# Designing a nanobody against molybdenum cofactor cytidylyltransferase

The starting design was a 124-residue nanobody that sat with its third binding loop, CDR3, against a strand and a helix of molybdenum cofactor cytidylyltransferase from Cytophagales. All structures here were computed, and every binding outcome was predicted from them rather than measured.

Target sequence: MGLAAIVLAAGASTRMGQAKQLMMIQDEPMINRVFNLIEPLSFPIVFCVTGAHHKRICEVIPDEVGVIHNKRWSTGLGGSIQIGINHVMDRKEIDGVFLFLSDQPFILTSDLKKMVELYSANPDSCIASSYGGVPGVPAIIPRRYFSSLSKLEGSTGAKSMMTQTETNLVLFQHSRELVDIDTIEDYHSAIHFF

Starting nanobody: EVQLVESGGGLVQPGGSLRLSCAASGRISRINTMGWYRQAPGKGRELVAGIIASSGSTGYADSVKGRFTISRDNAKNTLYLQMNSLRPEDTAVYYCAFEIEETYNGIEYSKVYWGQGTLVTVSS

Predicted structure:
Amino acid sequence: MGLAAIVLAAGASTRMGQAKQLMMIQDEPMINRVFNLIEPLSFPIVFCVTGAHHKRICEVIPDEVGVIHNKRWSTGLGGSIQIGINHVMDRKEIDGVFLFLSDQPFILTSDLKKMVELYSANPDSCIASSYGGVPGVPAIIPRRYFSSLSKLEGSTGAKSMMTQTETNLVLFQHSRELVDIDTIEDYHSAIHFF
Amino acid sequence: EVQLVESGGGLVQPGGSLRLSCAASGRISRINTMGWYRQAPGKGRELVAGIIASSGSTGYADSVKGRFTISRDNAKNTLYLQMNSLRPEDTAVYYCAFEIEETYNGIEYSKVYWGQGTLVTVSS
């Protein structure tokens, strides 16, 4: 399996008044729960794109996790995705990326394994999490779309690329409801206009 | 493999009407959602109208409310867009999309299929 796992952790979480990804759940930072859920998938490359809380995140995440600091984190999620893709662009053994947010600790590892299985059956397709029929992260994005991701800037996320007519898209329904502050607002609007 | 084919585009004067059709063929299991999207030159694609298949609920972009009506014929797996009171800003390539449920090794997922597009030009 040639997937690089990229945990997006650059945001300041200013809407929460504190760094959400560093909040404790049963005496463990939230971001560490994310690394724990993905660990059984045995990705050949696992790294974190940091930003606003770079130093604190480096102090708590597992030593084997690579770290790339996005110094321009305040410009938005698109830049963090771009940096993550550029890190793996020239590694020809990597045939796709699995993108994760650092603040979704309740995703089931069994659901992530199903997404990998769908990707194996559909290697030319993005395998995205469904938020009421709208694609979101966690998402597997094949190498054929890396050039599109490498051009992301500002607040633009992977959703805009995955909704293009030329993009092959598979939507996976998780066993539990996924919650993402930016995603929730987007998905409520899309459901009404769907 | 599911295939979607749009038809009904063309040149029309402002204030005119067009009716777009989108015929789905192939192995079509449960349809979750259906919709019309459009992309004007130099702009991103935007949702125009959609139907949630289970409830029949419809939704419209603010720019087309009251002028466009989305509908379907379940027996023919065909989606329609009735476009009335057309304006020059409605000029775009119109695409239909179906979100269709599929299963692989007991894993349930859906796949989004797109048509090739039909051009609508509103000009005097």

Numbering runs sequentially along each chain, without an antibody scheme. In CDR3, Ser110 and Val112 made backbone-to-backbone hydrogen bonds with target strand residues Leu171 and Leu169, respectively, while Glu99 rested against Leu171. Binder Tyr104, Ile107 and Tyr109 covered a patch formed by target Lys114, Glu117, Leu118, Ala121, Val170 and Phe172, and binder Asn105 hydrogen-bonded to Glu117. From the nanobody's framework, Arg45 bonded to the backbone of target Thr163 and joined Tyr95 and Trp114 around target Thr165, while Leu47 met target Phe194. All mutations below were in the binder.

1. Gly59→Tyr with Glu99→Asp appeared to impair predicted binding. Gly59, in CDR2, had no lasting target contact, whereas Glu99 had leaned on target Leu171. The candidate could not be placed reliably on the target. Aspartate may have been too short or tyrosine too bulky, but the effects could not be separated. The starting sequence remained the working design.

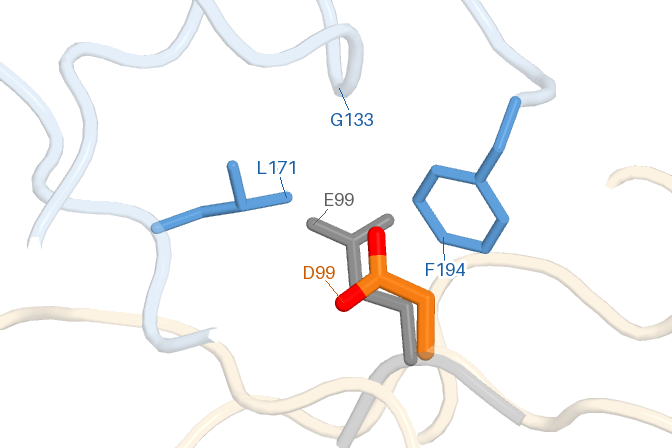
Glu99→Asp near target Gly133, Leu171 and Phe194, with the old side chain gray, the new one orange and target residues blue. Here and below, any dashes link polar atoms that lie close in one sampled model; some don't hold up in repeat predictions, and the text doesn't count them.

2. The Gly50→Trp, Ser110→Trp candidate's predicted grip was far looser than before. Gly50, in CDR2, had only grazed target Phe194, while Ser110 had paired with the backbone of target Leu171. No dependable pose emerged. Either large ring could have crowded the interface, and neither was kept.

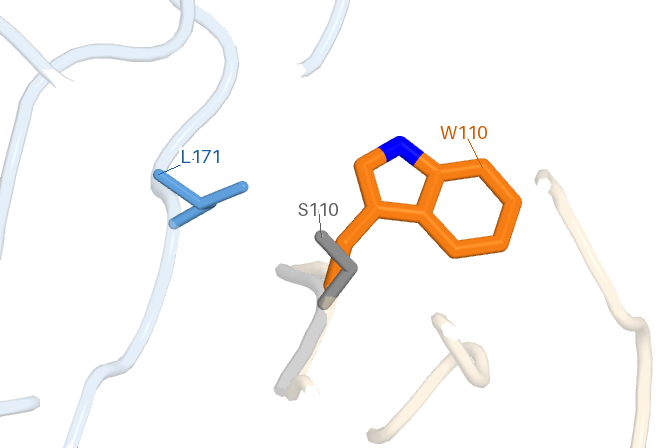
Ser110→Trp beside target Leu171.

3. Carrying Gly50→Val and Tyr104→Ile, the binder was predicted to bind far worse than the working design. Tyr104 had spread across target Glu117, Leu118 and Ala121, a helical surface that isoleucine might cover poorly. With the new pose uncertain and position 50 also changed, that explanation stayed tentative. Both mutations were dropped.

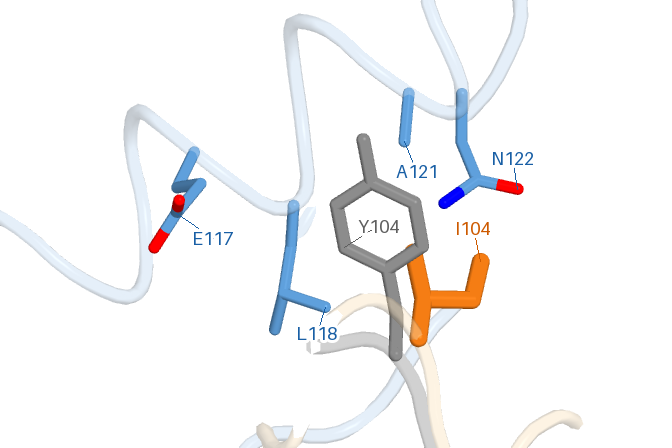
Tyr104→Ile with target Glu117, Leu118, Ala121 and Asn122.

4. Thr33→Trp appeared to weaken binding in the model. This CDR1 threonine had lightly brushed target Phe194, and with tryptophan the binder had no well-defined placement. There may have been too little room for so large a ring, and threonine stayed.

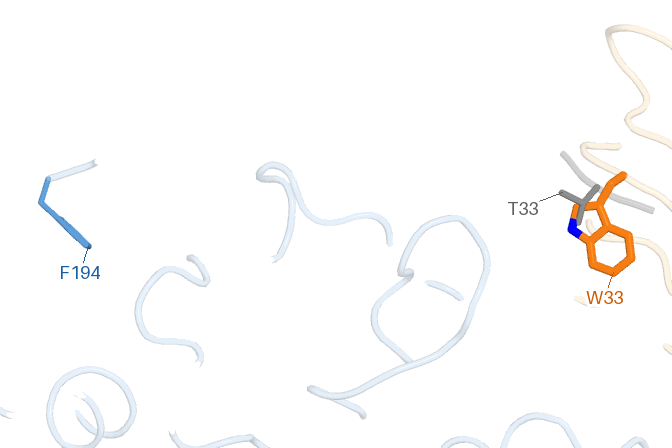
Thr33→Trp near target Phe194.

5. With Thr33→Trp and Val112→Tyr, the modeled grip was looser than the working design's. Val112 had paired with the backbone of target Leu169, but the new contacts could not be read reliably. Since Thr33→Trp was unfavorable alone, this discarded pair revealed little about tyrosine at 112.

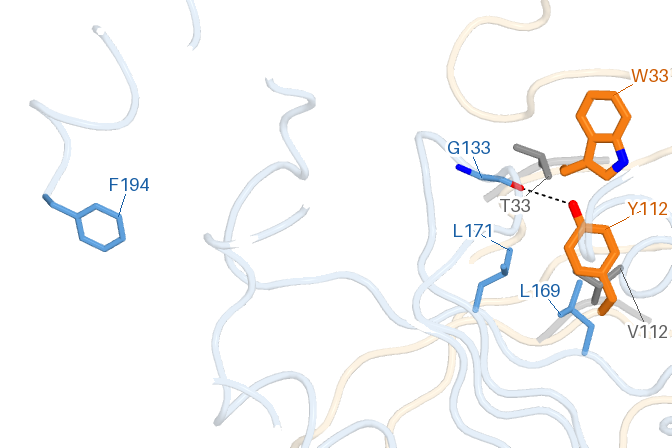
Val112→Tyr and Thr33→Trp with target Gly133, Leu169, Leu171 and Phe194.

6. Bearing Gly59→Leu and Tyr109→Ile, the binder was expected to bind far worse than the working design. Tyr109 had bridged target Leu118 on the helix and Val170 on the strand, while Gly59 had no regular partner. Losing that aromatic bridge was a plausible cause, though leucine could have contributed and no trustworthy pose resulted. Neither was retained.

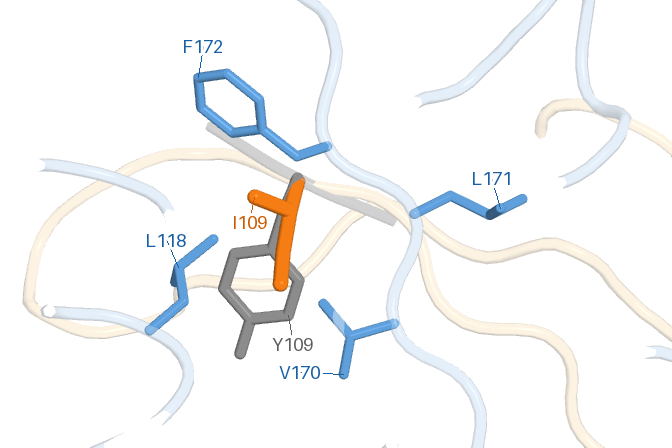
Tyr109→Ile, overlaid on the earlier design's pose, with target Leu118, Val170, Leu171 and Phe172.

7. Gly50→Gln appeared to have essentially no effect on predicted binding. Glycine's faint touch on target Phe194 gave way to no consistent contact. Position 50 could evidently accept a flexible side chain without benefiting from it, and the working design was unchanged.

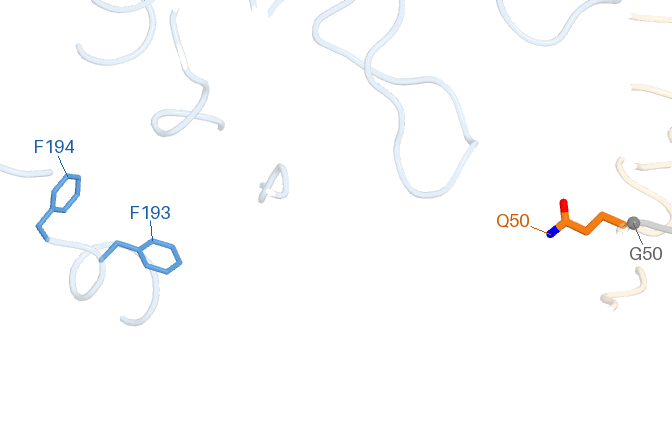
Gly50→Gln near target Phe193 and Phe194.

8. The Gly59→Asn, Glu102→Tyr candidate's computed grip was tighter than before. Neither position 59 in CDR2 nor position 102 in CDR3 touched the target consistently, before or after, so the contacts did not explain the gain. Both mutations entered the working design.

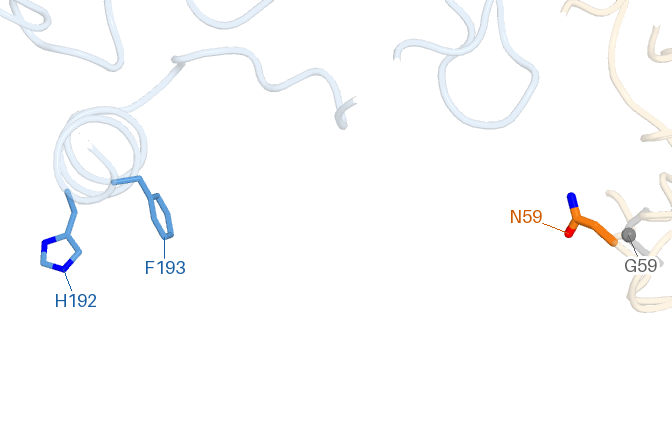
Gly59→Asn near target His192 and Phe193.

9. Carrying Tyr104→Phe and Val112→Ile, the binder was predicted to bind worse than the working design. Phenylalanine, lacking the hydroxyl, kept target Leu118 and Ala121 but lost Glu117. Val112 had been nestled against target Leu169 and Leu171; isoleucine retained only Leu171 and lost the backbone hydrogen bond to Leu169. Binder Glu99 also slipped off Leu171. Two conservative mutations thus came with losses on both helix and strand, and were set aside.

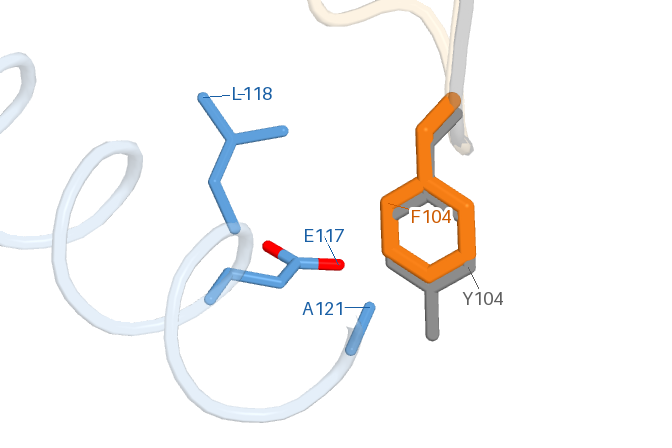
Tyr104→Phe with target Glu117, Leu118 and Ala121.

10. Ser110→Asp appeared to leave modeled binding about the same. The hydrogen bond with target Leu171 survived, as a bond between backbones can when a side chain changes. Binder Glu99 lost its contact with Leu171 at no evident net cost. The working design kept serine.

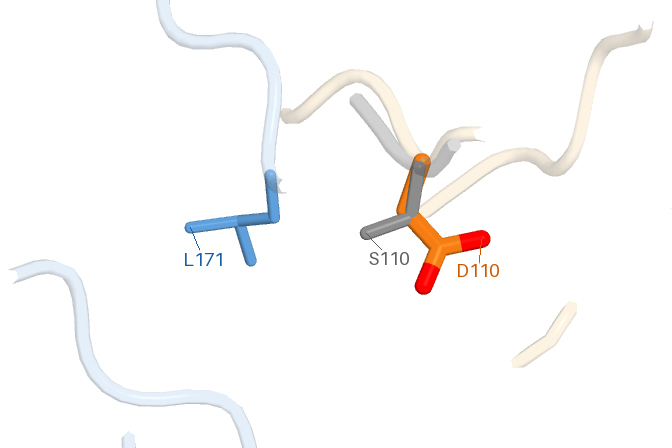
Ser110→Asp beside target Leu171.

11. The Ile107→Thr candidate's predicted grip was far looser than before. Isoleucine had lain among target Lys114, Glu117, Leu118 and Phe172, where even the charged residues offer nonpolar carbon chains. Smaller, polar threonine probably could not fill that site, and the model found no convincing pose. Isoleucine stayed.

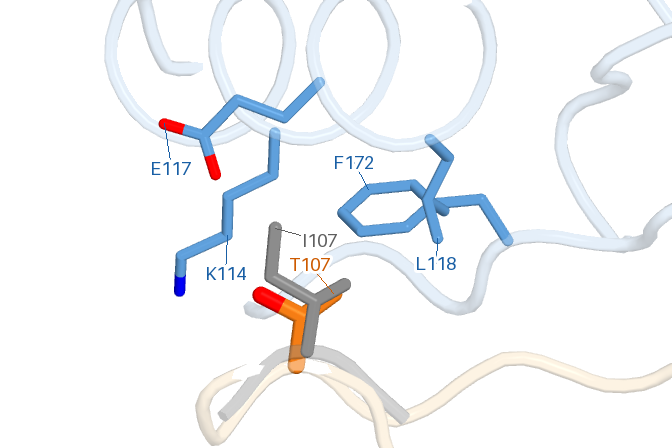
Ile107→Thr with target Lys114, Glu117, Leu118 and Phe172.

12. With Lys111→Trp, the binder was expected to bind far worse than the working design. Lys111 had rested on target Val170, between the two CDR3 residues that paired with the strand. A rigid, bulky ring may have disrupted that pairing, although the resulting pose was too uncertain to tell. The mutation was dropped.

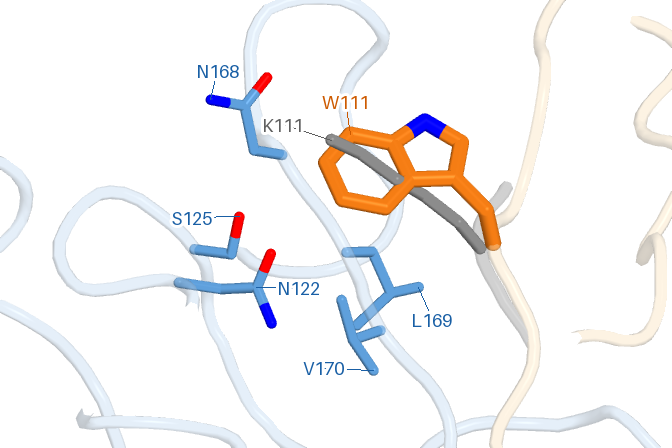
Lys111→Trp with target Asn122, Ser125, Asn168, Leu169 and Val170.

13. Thr33→Val appeared to improve predicted binding. In the working design, threonine had no lasting target contact, and valine only grazed target Phe193. However, the pose shifted, and binder framework residue Tyr37 gained packing against Phe193 and hydrogen bonds to the backbones of target Phe193 and Phe194. Swapping a hydroxyl for a methyl probably suited this aromatic tail without adding tryptophan's bulk. Valine was carried forward.

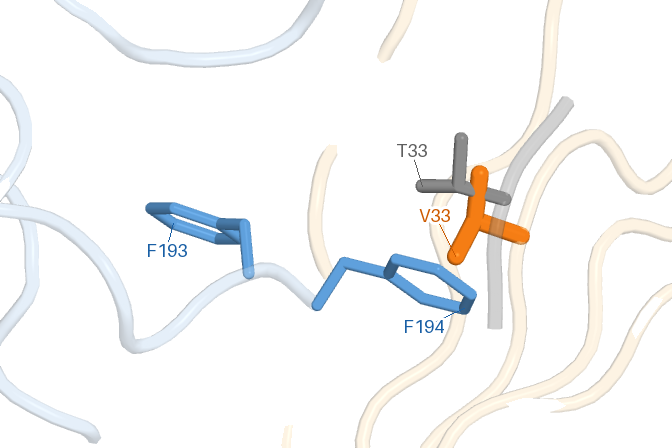
Thr33→Val near target Phe193 and Phe194.

14. The Gly50→Met, Ile51→Tyr candidate's modeled grip was hardly tighter or looser than before. Neither CDR2 position engaged the target steadily in either form. Binder Tyr37 lost its hydrogen bond and packing with target Phe193, suggesting that those particular contacts were dispensable. The pair was not adopted.

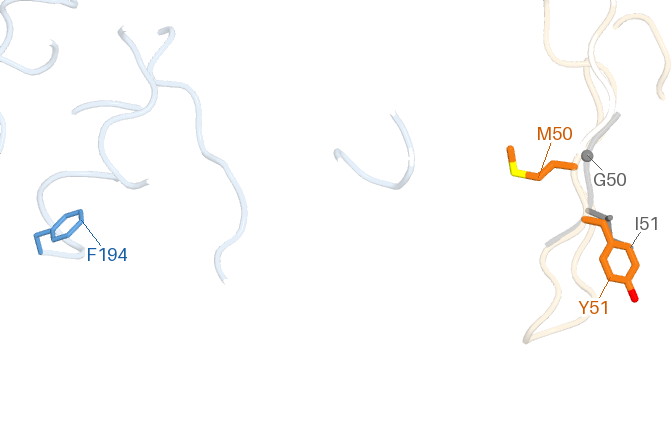
Gly50→Met and Ile51→Tyr with target Phe194.

15. Carrying Glu99→Gln and Ser110→Asp, the binder was predicted to bind better than the working design. Glu99 had by then only skimmed target Leu171; glutamine settled against it and hydrogen-bonded to the backbone of target Gly133. Asp110 kept the backbone bond with Leu171 and added packing there. Meanwhile, binder Tyr37 released target Phe193, and binder Lys111 left target Val170. Glutamine's amide can donate a hydrogen bond, unlike glutamate's carboxylate, which may have helped. Still, Ser110→Asp had been tested alone only in an earlier design, so the credit stayed with the pair. Both were kept.

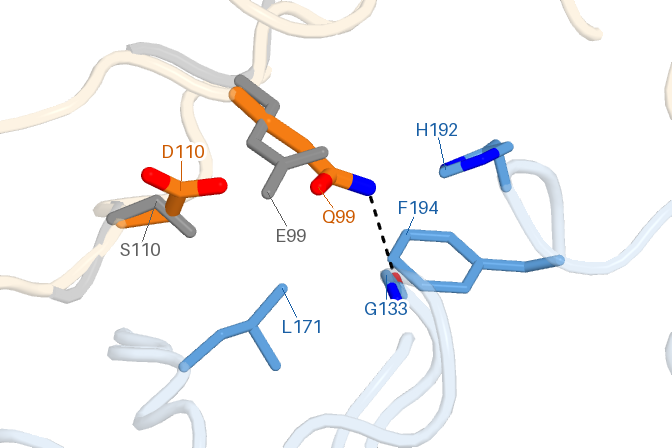
Ser110→Asp and Glu99→Gln with target Gly133, Leu171, His192 and Phe194.

16. Ile107→Asp with Glu108→Leu appeared to impair predicted binding severely. Ile107 had still occupied the site between target Lys114, Glu117, Leu118 and Phe172, while Glu108 had scarcely reached Phe172. No reliable pose remained. Placing a negative charge against nonpolar groups and beside Glu117 was probably costly, consistent with the threonine result, though leucine's share was unknown. Both were rejected.

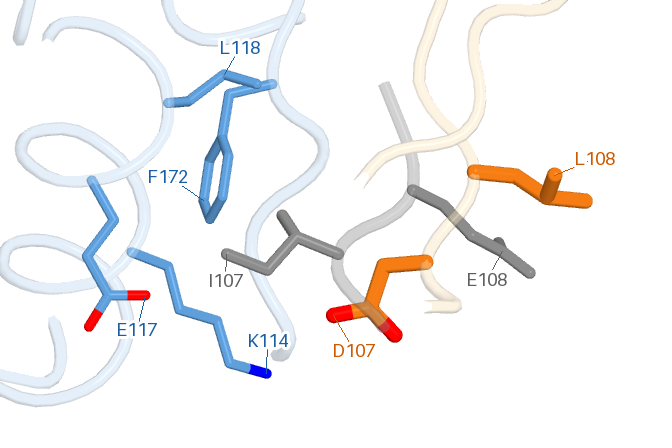
Ile107→Asp and Glu108→Leu with target Lys114, Glu117, Leu118 and Phe172.

Candidate 15 was the best design overall, carrying Thr33→Val, Gly59→Asn, Glu99→Gln, Glu102→Tyr and Ser110→Asp. Its interface was modeled with confidence, and its predicted binding was far better than the starting design's.

Final nanobody: EVQLVESGGGLVQPGGSLRLSCAASGRISRINVMGWYRQAPGKGRELVAGIIASSGSTNYADSVKGRFTISRDNAKNTLYLQMNSLRPEDTAVYYCAFQIEYTYNGIEYDKVYWGQGTLVTVSS

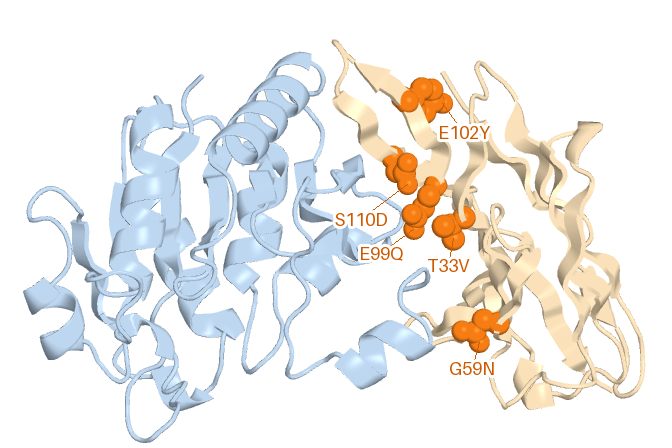
The whole final complex, with the target pale blue, the binder pale orange and side chains that differ from the start as orange spheres.

Against this target, the predictions favored a CDR3 that covered the helix and paired with the strand. The clearest preference was for nonpolar isoleucine at binder position 107. Tyrosines at 104 and 109 supplied broad packing, though each was changed only alongside another residue, and Asn105 provided a polar partner for target Glu117. Along target Leu169 to Leu171, the favored arrangement had compact Asp110 and Val112 making backbone bonds, flexible Lys111 between them, and Gln99 reaching target Gly133.

At the target's tail, the predictions favored small, nonpolar Val33, which ended up around target Phe193 together with binder Leu47, Ile52 and Asn59. Binder Tyr37, Val112 and Trp114 met target Phe194, and the framework kept its contacts with target Thr163 and Thr165. The predictions argued against polar residues at 107, tryptophan at 33 or 111, and combinations that trimmed the contacting tyrosines or loosened the strand pairing. Enlarging position 50 brought no predicted gain in any candidate.